# Tuning a minibinder against MsrA

The surface this binder covers is a patch of β-strands and flanking loops, where exposed tryptophans and small hydrophobic side chains lie among histidines, lysines and glutamates. It belongs to the peptide methionine sulfoxide reductase MsrA of Geobacter metallireducens.

Target sequence: MDETPELEKATFGAGCFWHVEAEFRRVSGVVATHAGYMGGWKDHPTYEEVCSKETGHAEVVEVVYDPARVSYDELLRIFWTIHDPTQLNRQGPDIGTNYRSVIFFHTPEQEQAARLSMEKEGGSGRYSRPIVTEIASASAFWWAEEYHQQYLEKRGGGSCNW

The starting minibinder has 83 residues and meets this surface mainly through its own strands.

Starting sequence: MTKIFIARTEVSILVIVKTDEAEAFFYYNKQTGLFLVRYVSDDEDFSEVYTKEEFIAKYIEGKELKDAEEALEIFMELVEEAQ

Computed backbone of the complex, before any changes:
Amino acid sequence: MDETPELEKATFGAGCFWHVEAEFRRVSGVVATHAGYMGGWKDHPTYEEVCSKETGHAEVVEVVYDPARVSYDELLRIFWTIHDPTQLNRQGPDIGTNYRSVIFFHTPEQEQAARLSMEKEGGSGRYSRPIVTEIASASAFWWAEEYHQQYLEKRGGGSCNW
Amino acid sequence: MTKIFIARTEVSILVIVKTDEAEAFFYYNKQTGLFLVRYVSDDEDFSEVYTKEEFIAKYIEGKELKDAEEALEIFMELVEEAQ
Repeated sequence: MDETPELEKATFGAGCFWHVEAEFRRVSGVVATHAGYMGGWKDHPTYEEVCSKETGHAEVVEVVYDPARVSYDELLRIFWTIHDPTQLNRQGPDIGTNYRSVIFFHTPEQEQAARLSMEKEGGSGRYSRPIVTEIASASAFWWAEEYHQQYLEKRGGGSCNW
Repeated sequence: MTKIFIARTEVSILVIVKTDEAEAFFYYNKQTGLFLVRYVSDDEDFSEVYTKEEFIAKYIEGKELKDAEEALEIFMELVEEAQ
């Protein structure tokens, strides 16, 4: 075959990217994941700089997926289930804008799907507080240090207890 | 068996090559003009950022990852098309 398959990307922040990456890696149709940083002003940020909360970056996972095997809508459903999207600038014990709930869209179609998905989730009756997830246009993705990639998988466990 | 995948956005080009022994990721950031290579096997997991000149010297001219030649050809074609 002369034609190489083309995959799609989705980018989510939902707290500590170790657990978020582990959850998405279990999804059939996800071909690769990368932990990283997005949405801030600082180029080439280190983990320590992002943790200072002064760069504006969120911890994110870039999800590379085969659209014939899993849809963006399915990835969105997973996104809502793996964290509490009503927590402003925090996720559980992890406090800071770097842990914010955020969907970074790569296309107008993703933006539309994300906004509709958030409206439906907010109307689901599952939450006692409003969903505060940011929906923003994707920008430069800064790869986190290799130590962070597949962190939980490398330590023999890939489960997020959500 | 070798599998090659492409993932592109308006701001990035990624080519993934998966073999029985390893995975390699060739990433181009259109906003910075910088390259990233990640290589993962049972024994190694590294990543490094390169200028275009460094990337070409190491992976195109130096052939650091011989079993990734087809993927690197695809990757460089995409990068050159995107300028």

Every structure and binding outcome here is predicted, not measured. Each round mutates the parent sequence, meaning the best design so far, and its mutations are carried forward only if they improve on that parent.

## Round 1: F46W

Carrying F46W, the binder is predicted to attach to the target about as firmly as before. Neither ring makes a lasting target contact from this position in strand 5, so the larger one probably has little to offer.

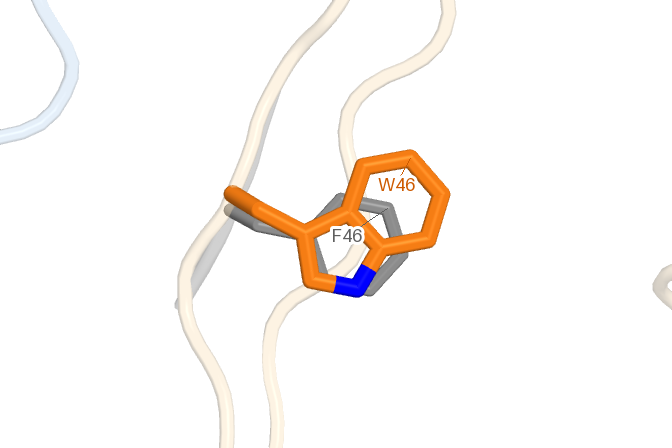
F46W is shown with the old side chain gray and the new one orange; target residues, otherwise blue, are too distant to appear. Throughout, dashed lines are the polar contacts of just the one model drawn; the text counts only contacts that most of the models share.

## Round 2: L36N

The L36N variant, modelled in complex with the target, appears to be a far stronger binder and becomes the parent sequence. Leucine and asparagine both rest against target W143 from strand 4, so the contacts do not explain the gain. One possibility is that the smaller side chain fits more comfortably against the bulky indole ring.

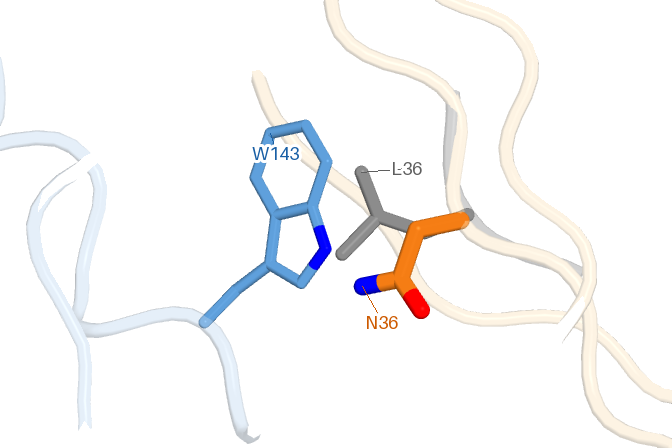
L36N beside target W143.

## Round 3: I4L

For the binder carrying I4L, predicted association is on par with the parent sequence. Isoleucine in strand 1 lies against target T4, whereas leucine only grazes target T4 and P5. The exact shape of this side chain seems to matter little.

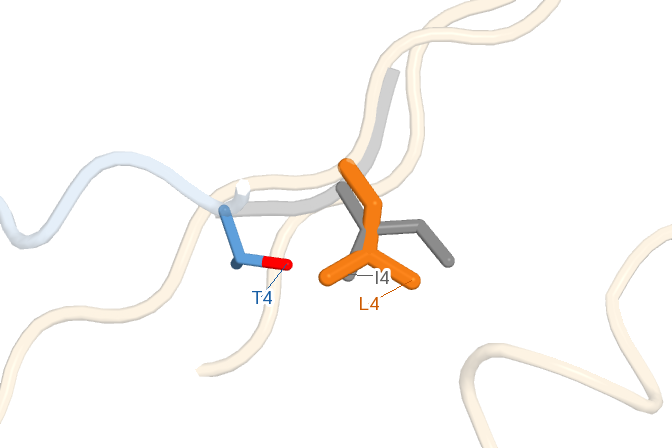
I4L beside target T4.

## Round 4: S12E

With S12E, the binder is expected to attach less firmly. Serine in strand 2 hydrogen-bonds to target K9. Glutamate makes a salt bridge to that lysine and a hydrogen bond to the backbone of target F141, but also approaches the negative charge of target E62. Meanwhile, binder Q31 loses its hydrogen bond to the backbone of target A140. Repulsion, or the cost of accommodating a longer, charged side chain, may outweigh the new bonds.

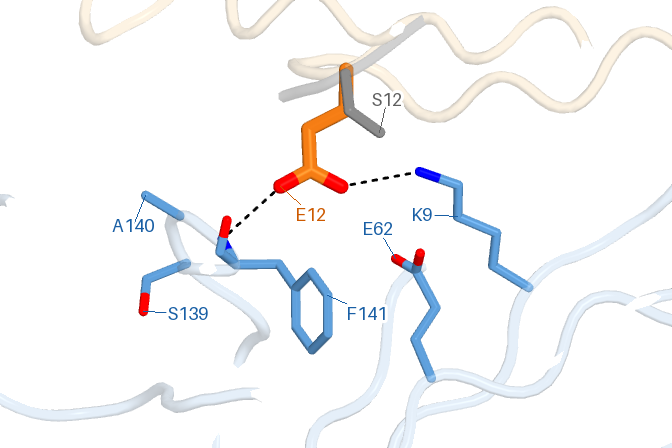
S12E with target K9, E62, S139, A140 and F141.

## Round 5: I74Y

Modelled with the target, the I74Y variant seems no different as a binder. Isoleucine in helix 2 just brushes target T4, while tyrosine settles against target M1 and T4. However, binder I6 loses a backbone hydrogen bond to target P5, so gains and losses around the target's N-terminus may cancel.

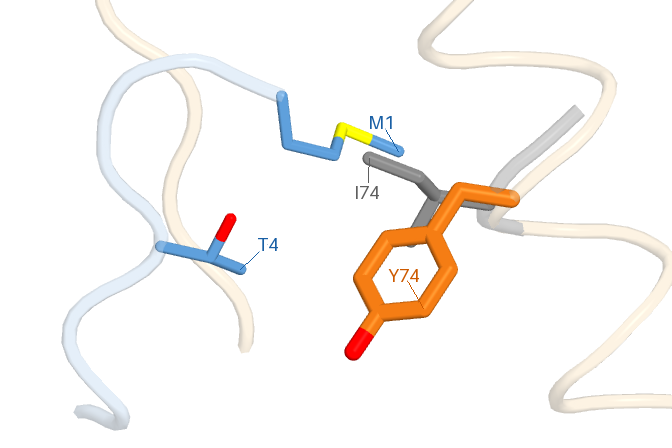
I74Y with target M1 and T4.

## Round 6: F5Y+T32E

For the binder carrying F5Y+T32E, predicted association is disfavored relative to the parent sequence. Tyrosine in strand 1 keeps phenylalanine's contacts with target L7 and V31. At loop position 32, glutamate retains threonine's contact with target W142 but brings a like charge near target D43, and binder Q31 loses its hydrogen bond to target A140. Repulsion could contribute, though this round cannot separate the two mutations.

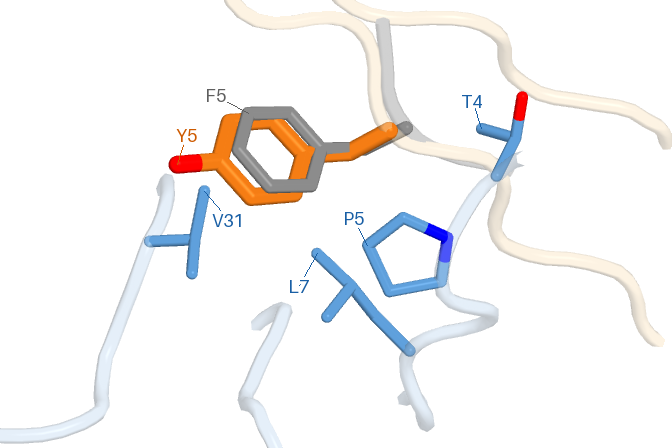
F5Y with target T4, P5, L7 and V31.

## Round 7: S47L+V49E

Carrying S47L+V49E, the binder is predicted to attach more firmly, and both mutations join L36N in the parent sequence. Both sit in strand 5. Serine scarcely reaches target W143 and E146, while leucine packs against them. Valine has no stable partner, while the longer glutamate hydrogen-bonds to target H44.

Leucine offers nonpolar surface to an aromatic ring, and a carboxylate can accept a hydrogen bond from histidine. Either could explain the gain, and neither is tested alone.

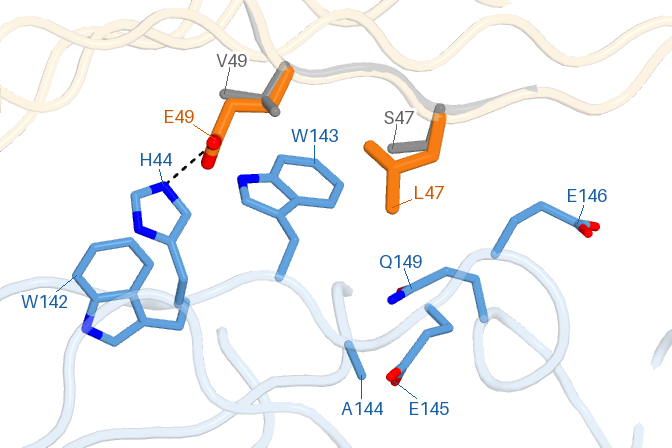
S47L+V49E with target H44, W143, E146 and neighboring residues.

## Round 8: N36L

The N36L variant, modelled in the complex, seems a slightly weaker binder, so asparagine stays. Both residues again touch target W143. This reversal agrees in direction with round 2 but has a much smaller effect, suggesting that a mutation's value depends on its surroundings: binder L47 now shares the same tryptophan.

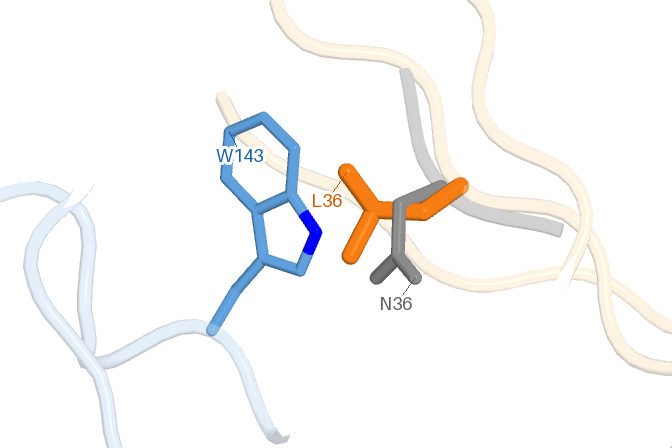
N36L beside target W143.

## Round 9: Y27E

With Y27E, the computed association is on par with the parent sequence. Tyrosine in strand 3 leans on target W143. Glutamate keeps that contact, hydrogen-bonds to the same residue and forms a salt bridge with target K9. It also sits near target E62, and binder T32 loses touch with target W142. As in round 4, pairing with the lysine brings no net benefit, perhaps because an acid lies so close by.

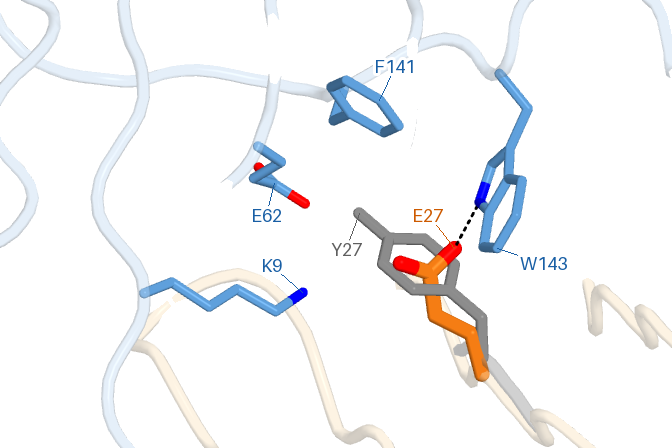
Y27E with target K9, E62, F141 and W143.

## Round 10: T9W

Carrying T9W, the binder is predicted to attach far less firmly. Threonine in strand 1 fits against target K9 and H106. Tryptophan leaves the histidine, spreads over target L7, E8, K9 and V64, and hydrogen-bonds to the backbone of target L7.

Nearby, binder F5 loses contact with target P5, and binder I6 loses both its packing against target T4 and its backbone hydrogen bond to target P5. The large ring plausibly pushes strand 1 out of position, showing how a residue can gain contacts at its neighbors' expense.

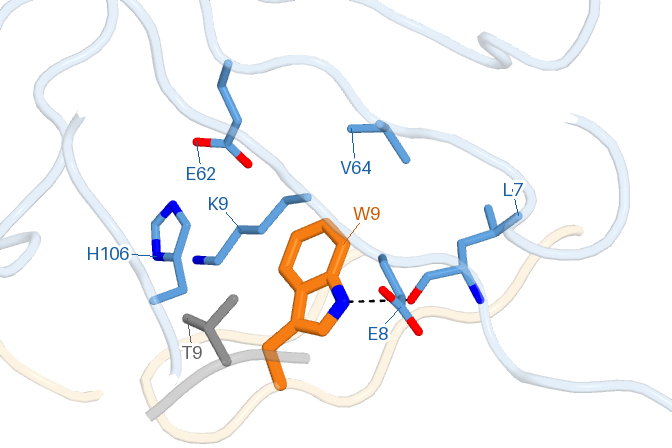
T9W with target L7, E8, K9, E62, V64 and H106.

## Round 11: N36V

In the modelled complex, the N36V variant seems to bind about as well as the parent sequence. Valine, like asparagine, packs against target W143. Because valine is nonpolar, polarity alone is unlikely to explain asparagine's advantage over leucine. A preference for compact side chains fits all three residues better.

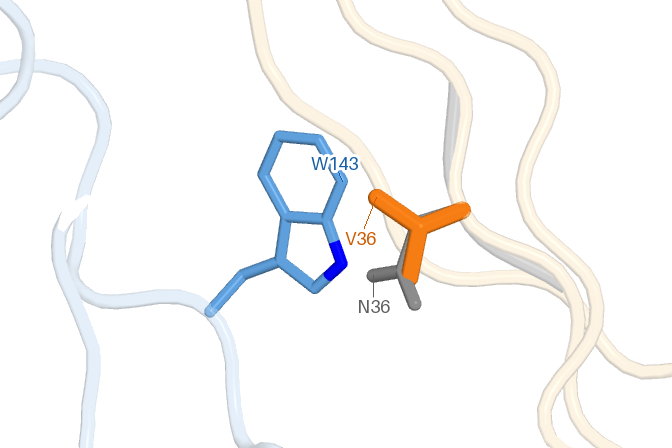
N36V beside target W143.

## Round 12: F25E

For the binder carrying F25E, predicted association is slightly favored over the parent sequence, and the mutation is kept. Phenylalanine in strand 3 lies against target H34; glutamate preserves that contact and adds a hydrogen bond to it. Binder L14 also gains contact with this histidine, and binder Y27 hydrogen-bonds to target E62. The small gain may come from giving the imidazole ring a polar partner, or from these neighboring adjustments.

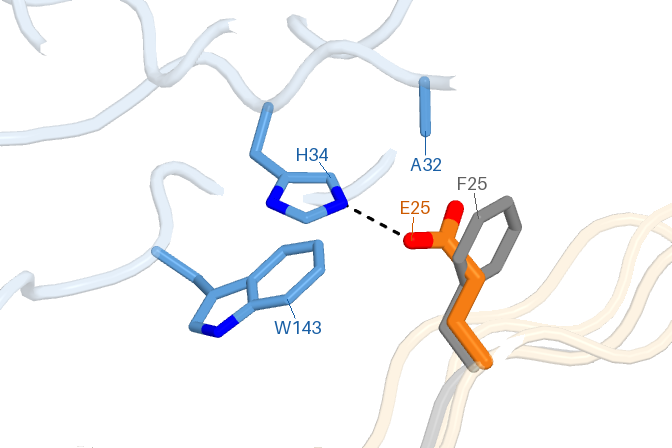
F25E with target A32, H34 and W143.

## Round 13: Q31L+T32E

With Q31L+T32E, the binder is expected to attach with about equal firmness. In this binder loop, leucine gives up glutamine's hydrogen bond to the backbone of target A140 and rests on target S139 and A140. Glutamate again touches target W142 near target D43. T32E is therefore tolerable in this combination, which cautions against blaming it alone for round 6.

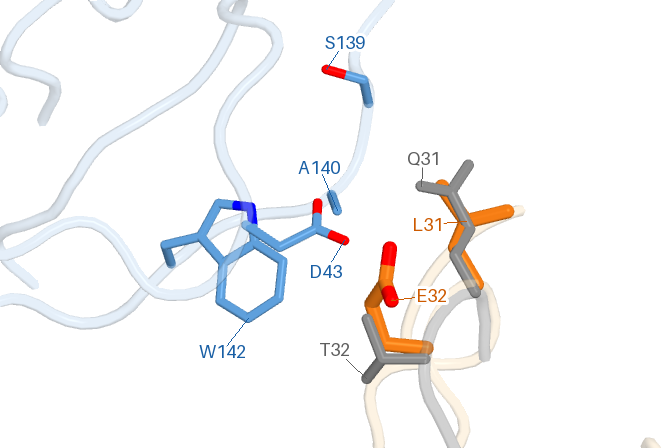
Q31L+T32E with target D43, S139, A140 and W142.

## Round 14: F5Y

The F5Y variant, modelled with the target, is seemingly no different as a binder. Tyrosine keeps the contacts with target L7 and V31 and also touches target P5. The added hydroxyl appears harmless here, so the loss in round 6 may reflect T32E in that earlier parent, or the two mutations together.

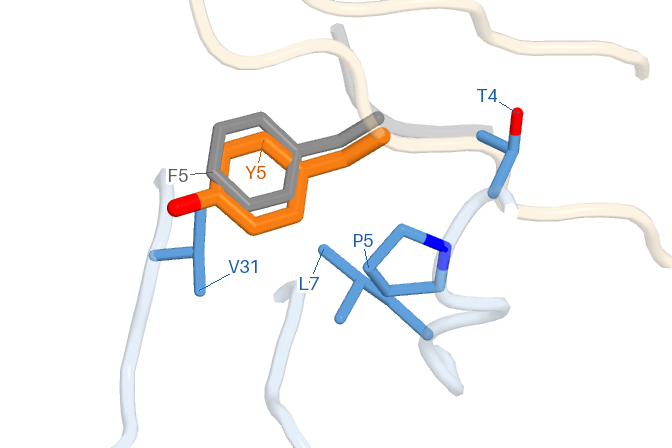
F5Y among target T4, P5, L7 and V31.

## Round 15: E23F

For the binder carrying E23F, computed association is level with the parent sequence. Glutamate in strand 3 only skims target V31 and A32, while phenylalanine packs against target A32 and W162. Binder K18 loses its hydrogen bond to the backbone of target V31, and binder L14 loses contact with target H34, which may offset the new packing.

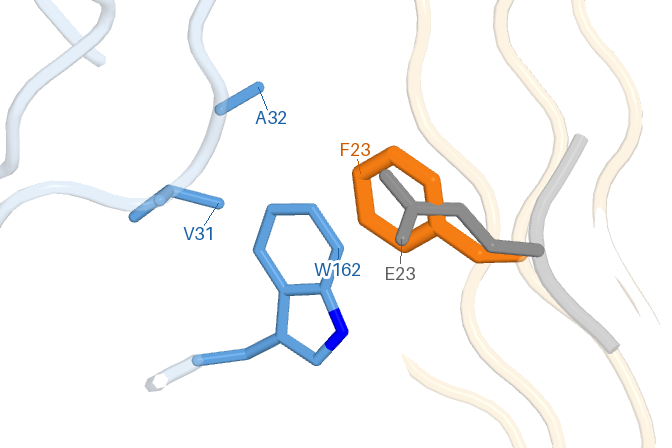
E23F with target V31, A32 and W162.

## Round 16: D45N

Carrying D45N, the binder is predicted to hold on about as firmly as its parent. Aspartate in strand 5 forms a salt bridge with target K154 but also lies against the like-charged target E146. Neutral asparagine hardly engages either, and binder R38 gains a salt bridge to target E146. Removing an attraction and a repulsion together probably leaves the balance little changed.

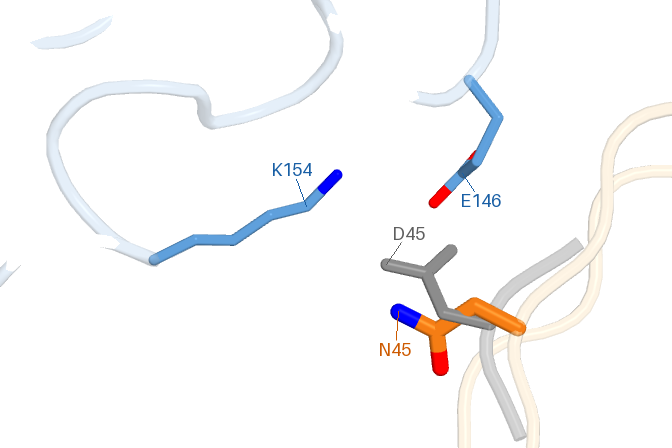
D45N with target E146 and K154.

## Round 17: F5V+D45H

Modelled in the complex, the F5V+D45H variant seems neither stronger nor weaker as a binder. In strand 1, valine touches target P5 and L7 where phenylalanine touches target L7 and V31. In strand 5, histidine keeps contact with target E146 but lacks the salt bridge to target K154, and binder R38 again pairs with target E146. The mutations may each be neutral, or their effects may cancel.

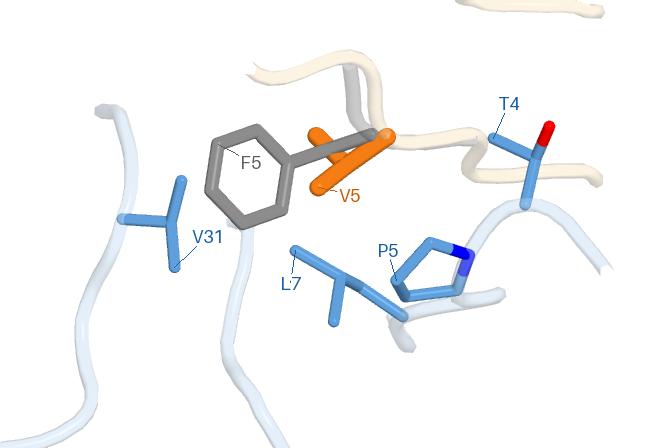
F5V with target T4, P5, L7 and V31.

## The resulting design

The best design is the parent sequence established in round 12, carrying F25E+L36N+S47L+V49E. It is predicted to bind far better than the starting design, and its interface is modelled with confidence.

Final sequence: MTKIFIARTEVSILVIVKTDEAEAEFYYNKQTGLFNVRYVSDDEDFLEEYTKEEFIAKYIEGKELKDAEEALEIFMELVEEAQ

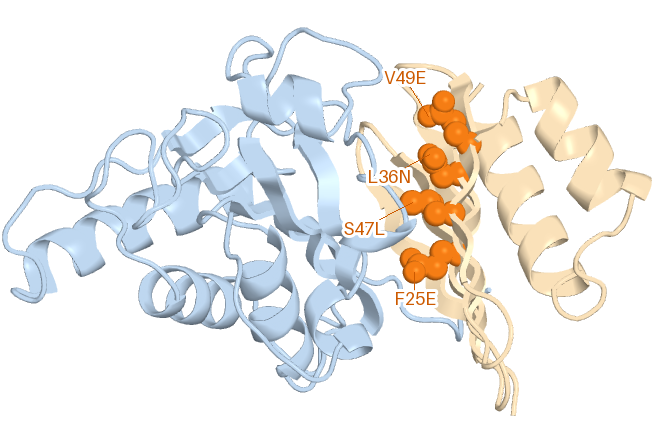
The whole final complex, with the target pale blue, the binder pale orange and the side chains that differ from the start as orange spheres.

## What this target wants from a binder

The predictions favor close packing around target W143, which binder Y27, N36, R38 and L47 all touch. Binder position 36 does best with a compact residue: asparagine, which also hydrogen-bonds to the tryptophan in the final model, or valine. Leucine at binder position 47 and glutamate at 49 are favored as a pair, the latter reaching target H44. Glutamate at binder position 25 similarly partners target H34, with a slight predicted benefit.

On the other side of the interface, the favored models keep binder I6 paired with the backbone of target L7, binder R8 in a salt bridge with target E6, and the small, polar binder residues T9 and S12 beside target K9. The predictions argue against tryptophan at binder position 9 above all, and also against S12E, leucine at 36 and the F5Y+T32E combination. Acids placed near target K9 must also contend with target E62, and neither one tried helps. Larger aromatic residues at binder positions 23, 46 and 74 bring no predicted gain.